# Reshaping a minibinder's interface with an NTF2 family protein

The target was a nuclear transport factor 2 (NTF2) family protein from a Gammaproteobacteria bacterium: MTTNAKAIVEAAIAALNAGDGEAFMATLADDIAWQFFGSHRFAGTFTGKQALGEGLFAVVDATMIDGLKVEVRKIIADGDCVVVEAKGDARSKAGLDYNNDYCLVFEVTNGKISHAREYLDSELVTRVFGPA

The starting design was an 86-residue minibinder: PSEEEKSSILEILDEAESVDSRESFEKFIARIEEAADAVDNPRMKELLNNLAESLRELSEKVSNDELLIKHQQYIVDMTKRVIRAL

Co-folded model of the target and the binder:
């Protein structure tokens, strides 16, 4: 009798799209593991909210005009696993577009996102944020 | 902007490689702001002001100095790439 995993992930996306960083972080477990696949500068695993915030979102917030917004194309839920296919909508303050294509696999535990696996276009990350 | 102006500004931005502390980081931001004030080209001025703003926001959000120094170099490199393409 827990909140639906799909609803939890939808709340995280809504918070992201509203630019509400506090609400977004509140959807995550304290020990969140956010894993980026590929060979770009953000590839690897951010463990914990502080590592995720300072290692990734601080750069995004400092460089993007209005954060990273996404348009959801599809959400598929199977129990506590939720898959999101989305298109990014972002532009840097330097004038570079950053409209990545994402597939994110979320795991929900005790009403919080406890693990995220993120797949994206690594070449676009490198063109916008620089190489690893 | 002229090639001479671009080269002069890029040389200032190369100072990001010498940033090794929060104090030197703040001095570097101030140097960027001074350069922005001195530049007449509107696009160059906009890029430099936006860069300084980004670096100040980064400083507010990142408490780990080593991480701050690493992040700032990537952000500066983004602006340098845009300037080179002007």
């Amino acid at each position: 009798m827990t909140t639906n995993a799909k609803a939890i992930v939808e709340a995280a996306i809504a918070a992201l799209n509203a630019g509400d960083g506090e609400a977004f972080m509140a959807t995550l477990a304290d020990d969140i593991a956010w894993q980026f696949f590929g060979s770009h500068r953000f590839a690897g695993t951010f463990t914990g909210k502080q590592a995720l915030g300072e290692g990734l979102f601080a750069v995004v917030d400092a460089t993007m005009i209005d954060g990273l917004k996404v348009e959801v194309r599809k959400i598929i839920a199977d129990g506590d696993c939720v898959v999101v296919e989305a298109k990014g909508d972002a532009r840097s303050k330097a004038g570079l577009d950053y409209n990545n294509d994402y597939c994110l696999v979320f795991e929900v535990t005790n009403g919080k996102i406890s693990h995220a696996r993120e797949y994206l276009d690594s070449e676009l990350v490198t063109r916008v944020f620089g190489p690893a | 902007p002229s090639e001479e102006e671009k080269s002069s500004i890029l040389e200032i931005l190369d100072e990001a490689e010498s940033v090794d502390s929060r104090e030197s980081f703040e001095k570097f931001i101030a140097r960027i702001e001074e350069a922005a004030d001195a530049v007449d080209n509107p696009r160059m001025k906009e890029l430099l002001n936006n860069l300084a703003e980004s670096l100040r926001e980064l400083s507010e959000k990142v408490s780990n100095d080593e991480l701050l120094i690493k992040h700032q170099q990537y952000i500066v490199d983004m602006t340098k790439r845009v300037i080179r393409a002007l």

The binder met the target with its third and fourth helices and the loop between them. On the target, the site comprised a helical stretch from E54 to T63, a loop bearing R41, a segment from K93 to L96, and a helix ending in R127, V128 and F129. It mixed charged side chains with a greasy patch around target A94, L96, V128 and F129.

All structures and changes in binding described here were computed, not measured. Each candidate added swaps to the current lead, the best design up to that point. Residues belong to the binder unless marked as the target's.

## The contact face of helix 4

The first candidate combined Y74->W and M78->F. Y74 had rested against target R41, while M78 reached among target T63, A94, L96, V128 and F129. Swapping in the pair was predicted to leave a much weaker binder. W74 added contacts with target F42 and V59, while F78 picked up target S92 but left T63 and F129. The bulky rings may have fitted poorly, though neither could be blamed alone.

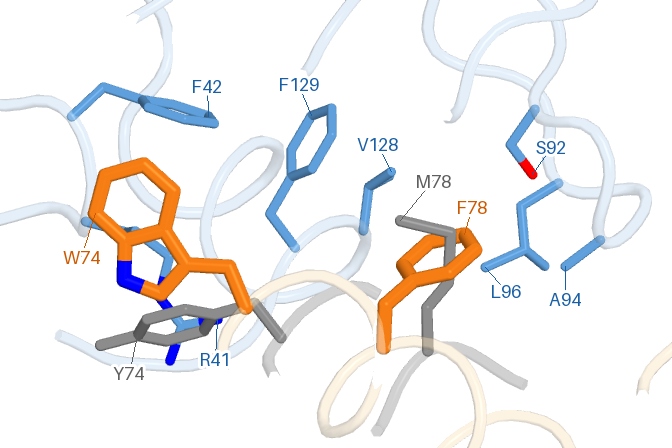
M78->F and Y74->W, with old side chains in gray, new ones in orange, and target residues including R41, F42, L96 and V128 in blue. Here and below, any dashes link polar atoms that lie close in one sampled model; the discussion ignores those that don't recur across predictions.

Next came H71->N and V82->Y. H71 had hydrogen-bonded to target R41 and the backbone of target E54, and V82 lay against target A94 and L96. Incorporating these swaps sharply reduced predicted affinity. N71 kept only the backbone bond. Y82 bonded to the target backbone from A94 to L96, but M78 lost touch with that segment, suggesting that tyrosine had crowded its neighbor.

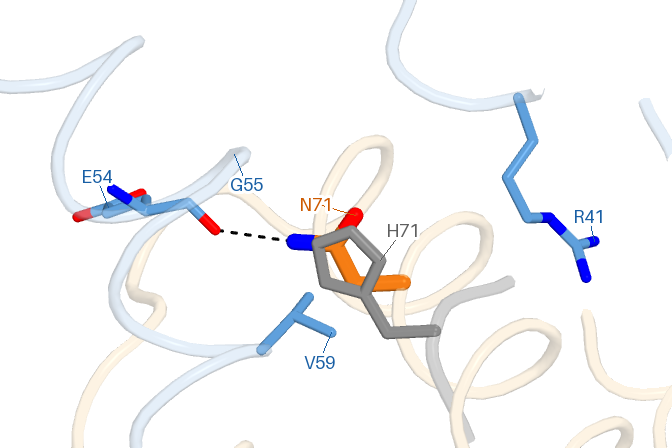
H71->N beside target R41, E54, G55 and V59.

The third candidate paired S63->H, in the loop, with H71->K. S63 had hydrogen-bonded to target E54 through both backbone and side chain, and H71, besides its hydrogen bonds, touched target G55 and V59. As a result of the swaps, a great deal of predicted affinity was gained, and this became the current lead.

H63 kept the backbone bond, and K71 bonded to the backbone of target G55. Nearby, D77 formed a salt bridge with target R41, while Y74 bonded to that arginine's backbone and touched target F42. Replacing the ring at 71 with a flexible chain may have let helix 4 settle better, although the loop swap could share the credit.

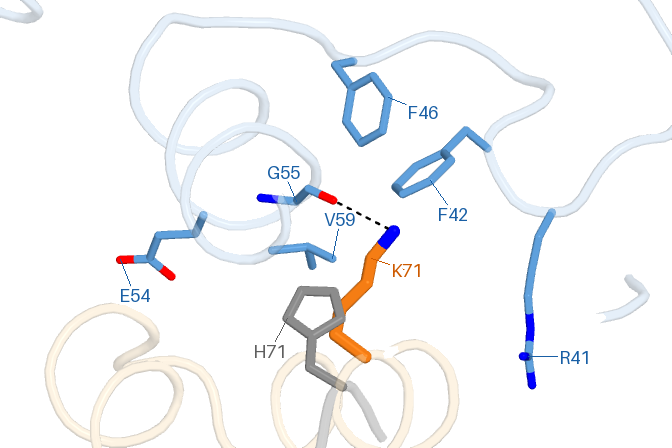
H71->K with target R41, F42, E54, G55 and V59.

## Around target E54 and R41

On this new lead, V62->I was tried with Y74->Q. V62 had leaned on target E54 from the loop, and Y74 on target R41 and F42. Swapping them left a far weaker binder in the prediction. I62 reached target A58 as well, but Q74 lost both the backbone hydrogen bond and the contact with target F42. Glutamine probably could not replace the broad face of an aromatic ring.

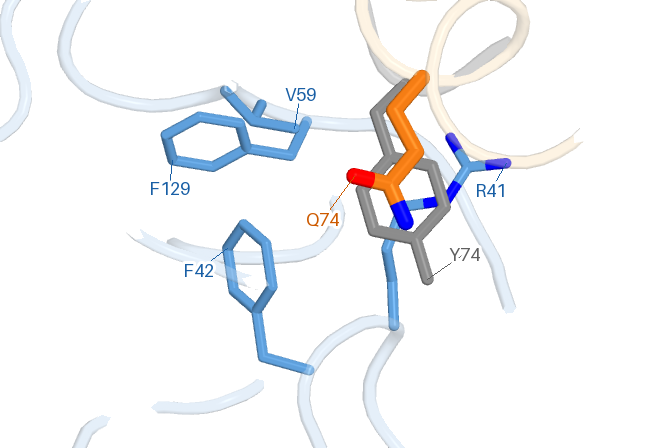
Y74->Q near target R41, F42, V59 and F129.

D77->V and M78->L changed adjacent residues, the first paired with target R41 and the second touching target T63, A94, V128 and F129. Incorporating them cut computed affinity severely. V77 traded the salt bridge for contact with target F129 and G130, while L78 shifted from target A94 and F129 toward S92 and L96. Either the missing charge or leucine's different shape could have mattered.

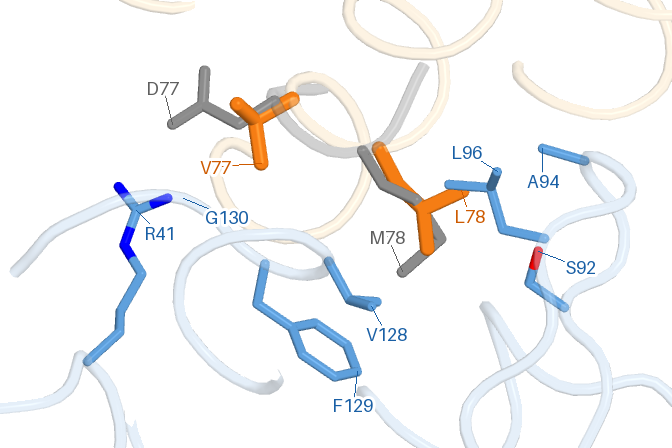
M78->L and D77->V among target R41, L96, V128, F129 and G130.

Another candidate carried R43->K and I75->L. R43, on helix 3, had hydrogen-bonded to the backbone of target A94, and I75 sat against target T63. Predicted affinity was essentially neither gained nor lost, so the lead stayed. K43 made no lasting contact, while L75 took over isoleucine's place. The arginine's bond seemed dispensable, and a similar hydrophobic side chain seemed sufficient at 75.

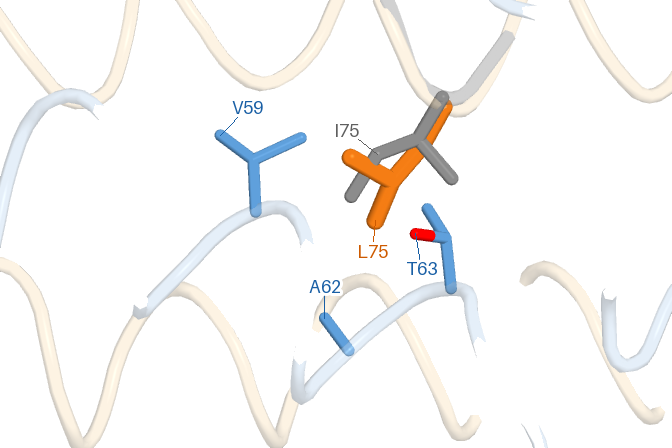
I75->L facing target V59, A62 and T63.

V62->S and Q73->A replaced the valine on target E54 and a glutamine that only grazed target R41. The resulting design was predicted to bind far more weakly. It could not be placed reliably on the target, so there were no new contacts to read. Since Q73 had offered so little contact, losing valine's nonpolar bulk was the likelier cause.

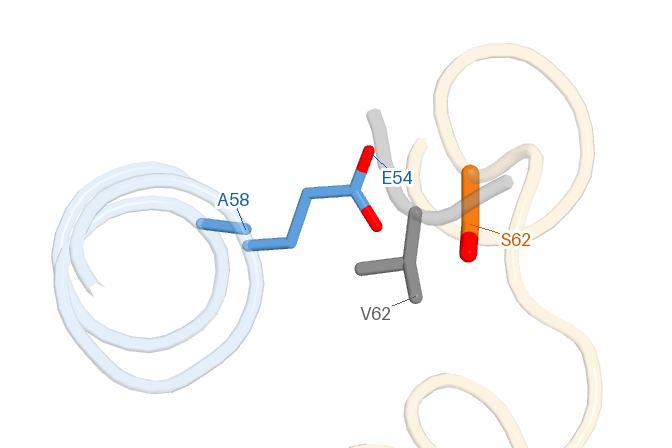
V62->S overlaid on the lead's pose, near target E54 and A58.

R43->G came with L67->Y. R43 had bonded to target A94, and L67, early in helix 4, covered target E54 and G55. Incorporating both lowered modelled affinity greatly. G43 had no stable partner, and Y67 left leucine's contacts to hydrogen-bond with target R41. L47 also parted from target A94, and M78 from target V128. Tyrosine may have shifted the binder, or glycine may have loosened helix 3.

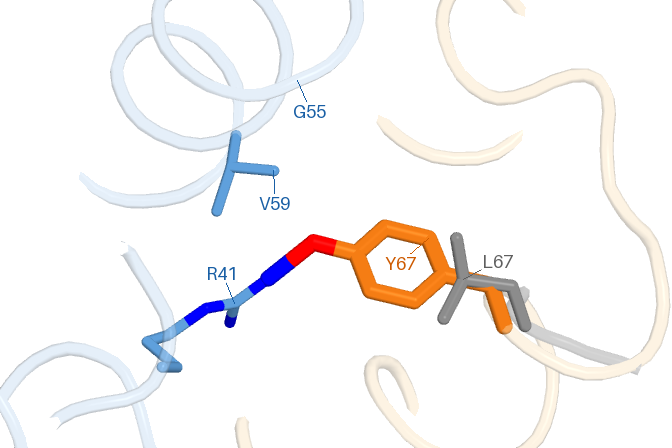
L67->Y with target R41, G55 and V59, the earlier binder overlaid on the new pose.

## Helix 3 and the edges of the site

The next candidate joined L58->M to V82->I. L58 had nestled against target A58 and V59, and V82 against target A94 and L96. As a result of these swaps, much predicted affinity was lost. Both new residues kept the old partners and M58 added target A62, although K61 slipped off target A58. The contacts did not explain so large a drop.

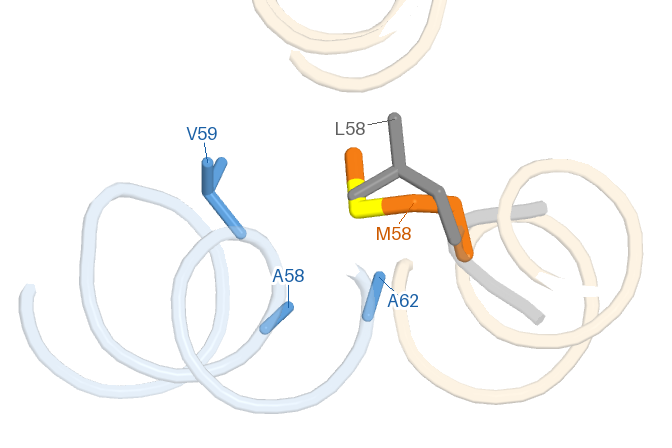
L58->M against target A58, V59 and A62.

R43->A and V62->E revisited the residues touching target A94 and E54, respectively. Swapping them in was expected to leave a much poorer binder, and no dependable bound structure emerged. A glutamate at 62 would put negative charge next to target E54, making repulsion plausible, particularly as the bond from R43 had been lost before without evident cost.

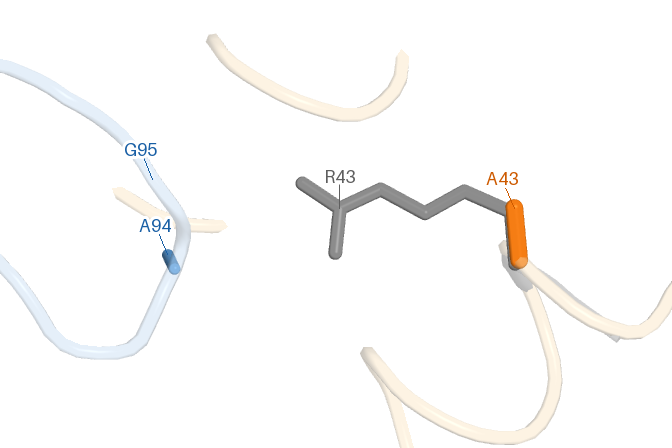
R43->A overlaid on the lead's pose, beside target A94 and G95.

E57->I and D77->F exchanged two acids for hydrophobic residues. E57 had touched target A62 and formed a salt bridge with target K93, as D77 had with target R41. Incorporating them did not appreciably alter predicted affinity, and the lead was retained. Both bridges vanished, but I57 stayed on target A62 and F77 spread across target V128 through P131. The added nonpolar contact may have offset the lost charge pairs.

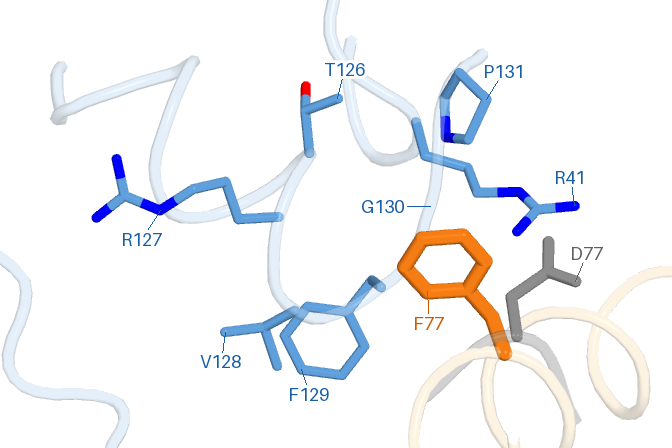
D77->F with target R41 and the stretch from T126 to P131.

## Between target R41 and the hydrophobic patch

Y74->R was then paired with R81->G. Y74 had lain against target R41 and F42, while R81 touched target R127 and bonded to its backbone. Computed affinity fell steeply as a result, leaving the binder's position uncertain. An arginine at 74 might repel target R41, and glycine at 81 could destabilize the helix.

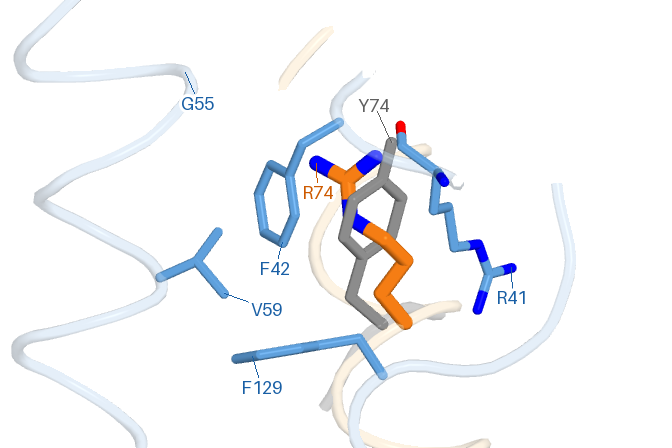
Y74->R overlaid on the lead's pose, among target R41, F42, V59 and F129.

Y74->E and V82->M replaced the same tyrosine along with the valine on target A94 and L96. Swapping in this pair gave a far weaker predicted binder, again without a trustworthy placement. Glutamate could in principle pair with target R41, so charge alone apparently did not make up for the missing ring, the longer side chain at 82, or both.

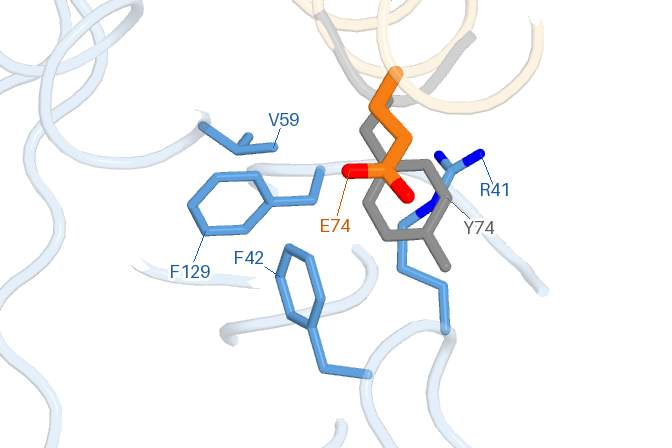
Y74->E near target R41, F42, V59 and F129.

I75->R and M78->K altered two residues that shared target T63, with M78 also reaching target A94, V128 and F129. Incorporating them reduced expected affinity drastically, and the bound arrangement was unresolved. Both swaps would push positive charge toward a largely nonpolar surface, where shedding water was probably too costly.

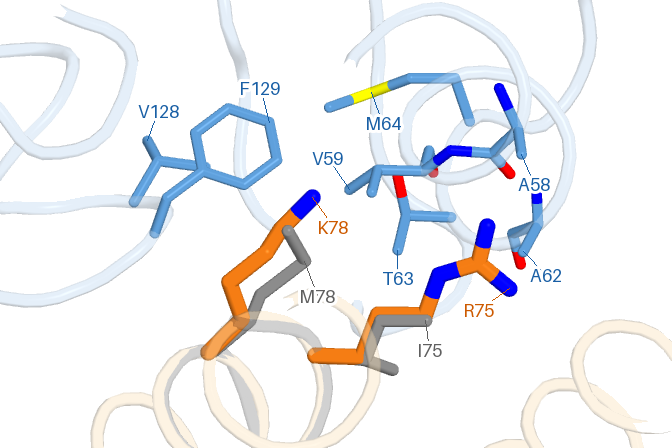
M78->K and I75->R overlaid on the lead's pose, with target A62, T63, V128 and F129.

N50->R accompanied M78->P. N50 had only brushed target K93, whereas M78 sat in the hydrophobic patch. As a result of the pair, predicted affinity dropped heavily, and no convincing complex was found. Proline was the natural suspect, since it lacks the backbone hydrogen a helix needs and could have kinked helix 4.

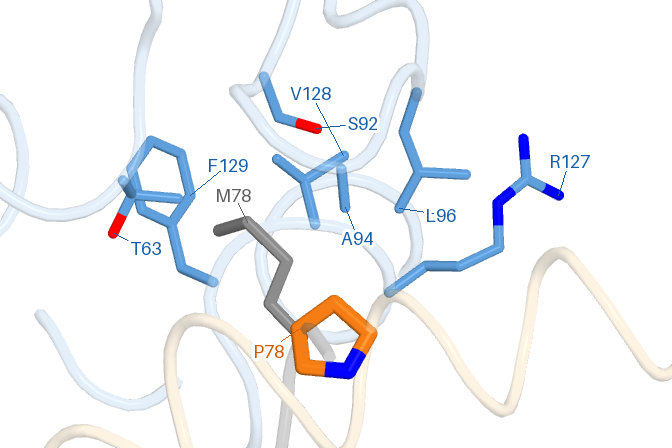
M78->P amid target T63, A94, L96, V128 and F129.

Another candidate combined K71->E with M78->V. K71 had bonded to the backbone of target G55 and touched target V59, and M78 spanned target T63, A94, V128 and F129. Swapping in these residues was predicted to make a stronger binder, which became the current lead.

E71 stayed against target V59 and formed a salt bridge with target R41. The smaller V78 kept only target F129. Helix 3 also adjusted, bringing N50 and E53 against target K93 and L58 against target A62, while R43 lost its hydrogen bond. The new charge pair may have driven the gain, or compact valine may have let the helices seat differently. Neither swap was tested alone.

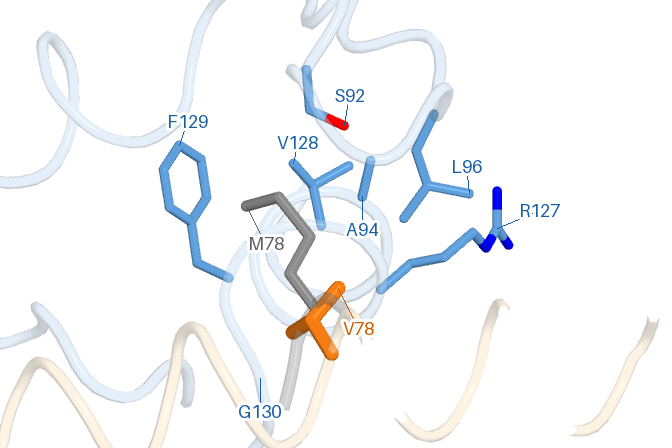
M78->V with target A94, L96, V128 and F129.

From there, R43->K was tried with R81->M. R43 by then only skimmed target A94 and G95, while R81 still bonded to the backbone of target R127. Incorporating the swaps left modelled affinity about the same, and they were not kept. K43 had no persistent contact, M81 lightly brushed target L96 and R127, and V78 gained target V128. The bond from R81 therefore seemed to be worth little, or to be easily compensated.

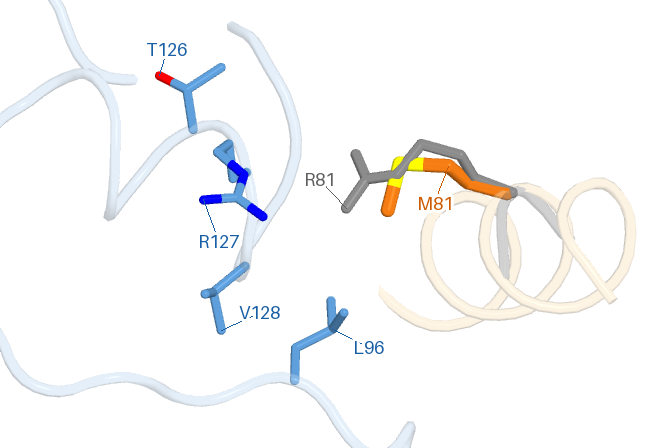
R81->M beside target L96, T126, R127 and V128.

Y74->H and V82->A shrank the residues resting on target R41 and L96, respectively. Predicted affinity was lost as a result. H74 still touched target R41 and even hydrogen-bonded to it, but A82 fell away from target L96 and scarcely reached A94. The missing hydrophobic contact offered one explanation, and the smaller ring at 74 another.

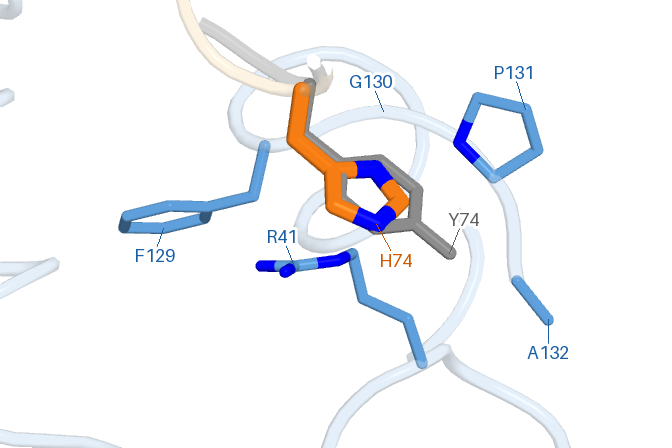
Y74->H with target R41 and the stretch from F129 to A132.

## The whole interface

The best design overall came from the K71->E and M78->V candidate: PSEEEKSSILEILDEAESVDSRESFEKFIARIEEAADAVDNPRMKELLNNLAESLRELSEKVHNDELLIKEQQYIVDVTKRVIRAL

It differed from the start by S63->H, H71->E (by way of lysine) and M78->V. It was predicted to bind far better than the starting design, and its interface was modelled with confidence.

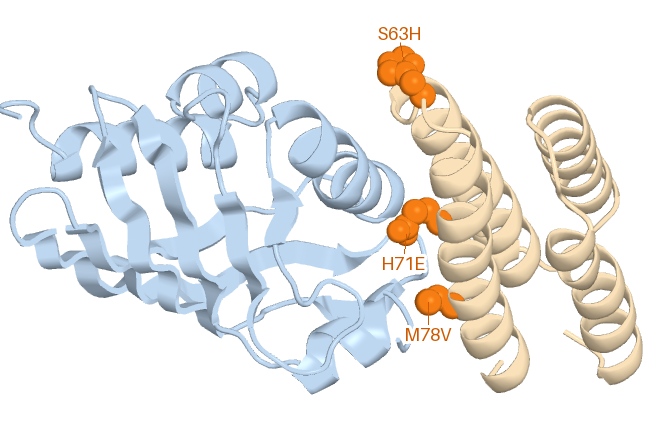
The final complex, with the target in pale blue, the binder in pale orange, and side chains that differ from the start as orange spheres.

The predictions favored a binder that covered the target's nonpolar surface with modest side chains and met its charges with polar partners. On helix 3, L58 lay on target V59 and A62, N50 and S54 bonded to the target backbone, and E57 and K61 paired with target K93 and D61, although the E57 bridge appeared replaceable. The loop held target E54 through the backbones of H63 and N64, with L67 alongside.

On helix 4, they favored a flexible polar residue at 71 that could lie against target V59, with glutamate also reaching target R41 in the best design. Tyrosine was preferred at 74 beside that arginine, as were valines at 78 and 82 against target F129 and L96. Lysine at 43, leucine at 75, phenylalanine at 77 and methionine at 81 were tolerated.

Because the swaps came in pairs, warnings about single positions remained inferences. Still, the predictions went against every candidate that replaced V62, Y74 or V82, put glycine or proline into a contact helix, or aimed positive charge at the hydrophobic patch. Even on that patch, greasiness alone seemed insufficient: they favored designs with valine or methionine at 78 over those with leucine or phenylalanine.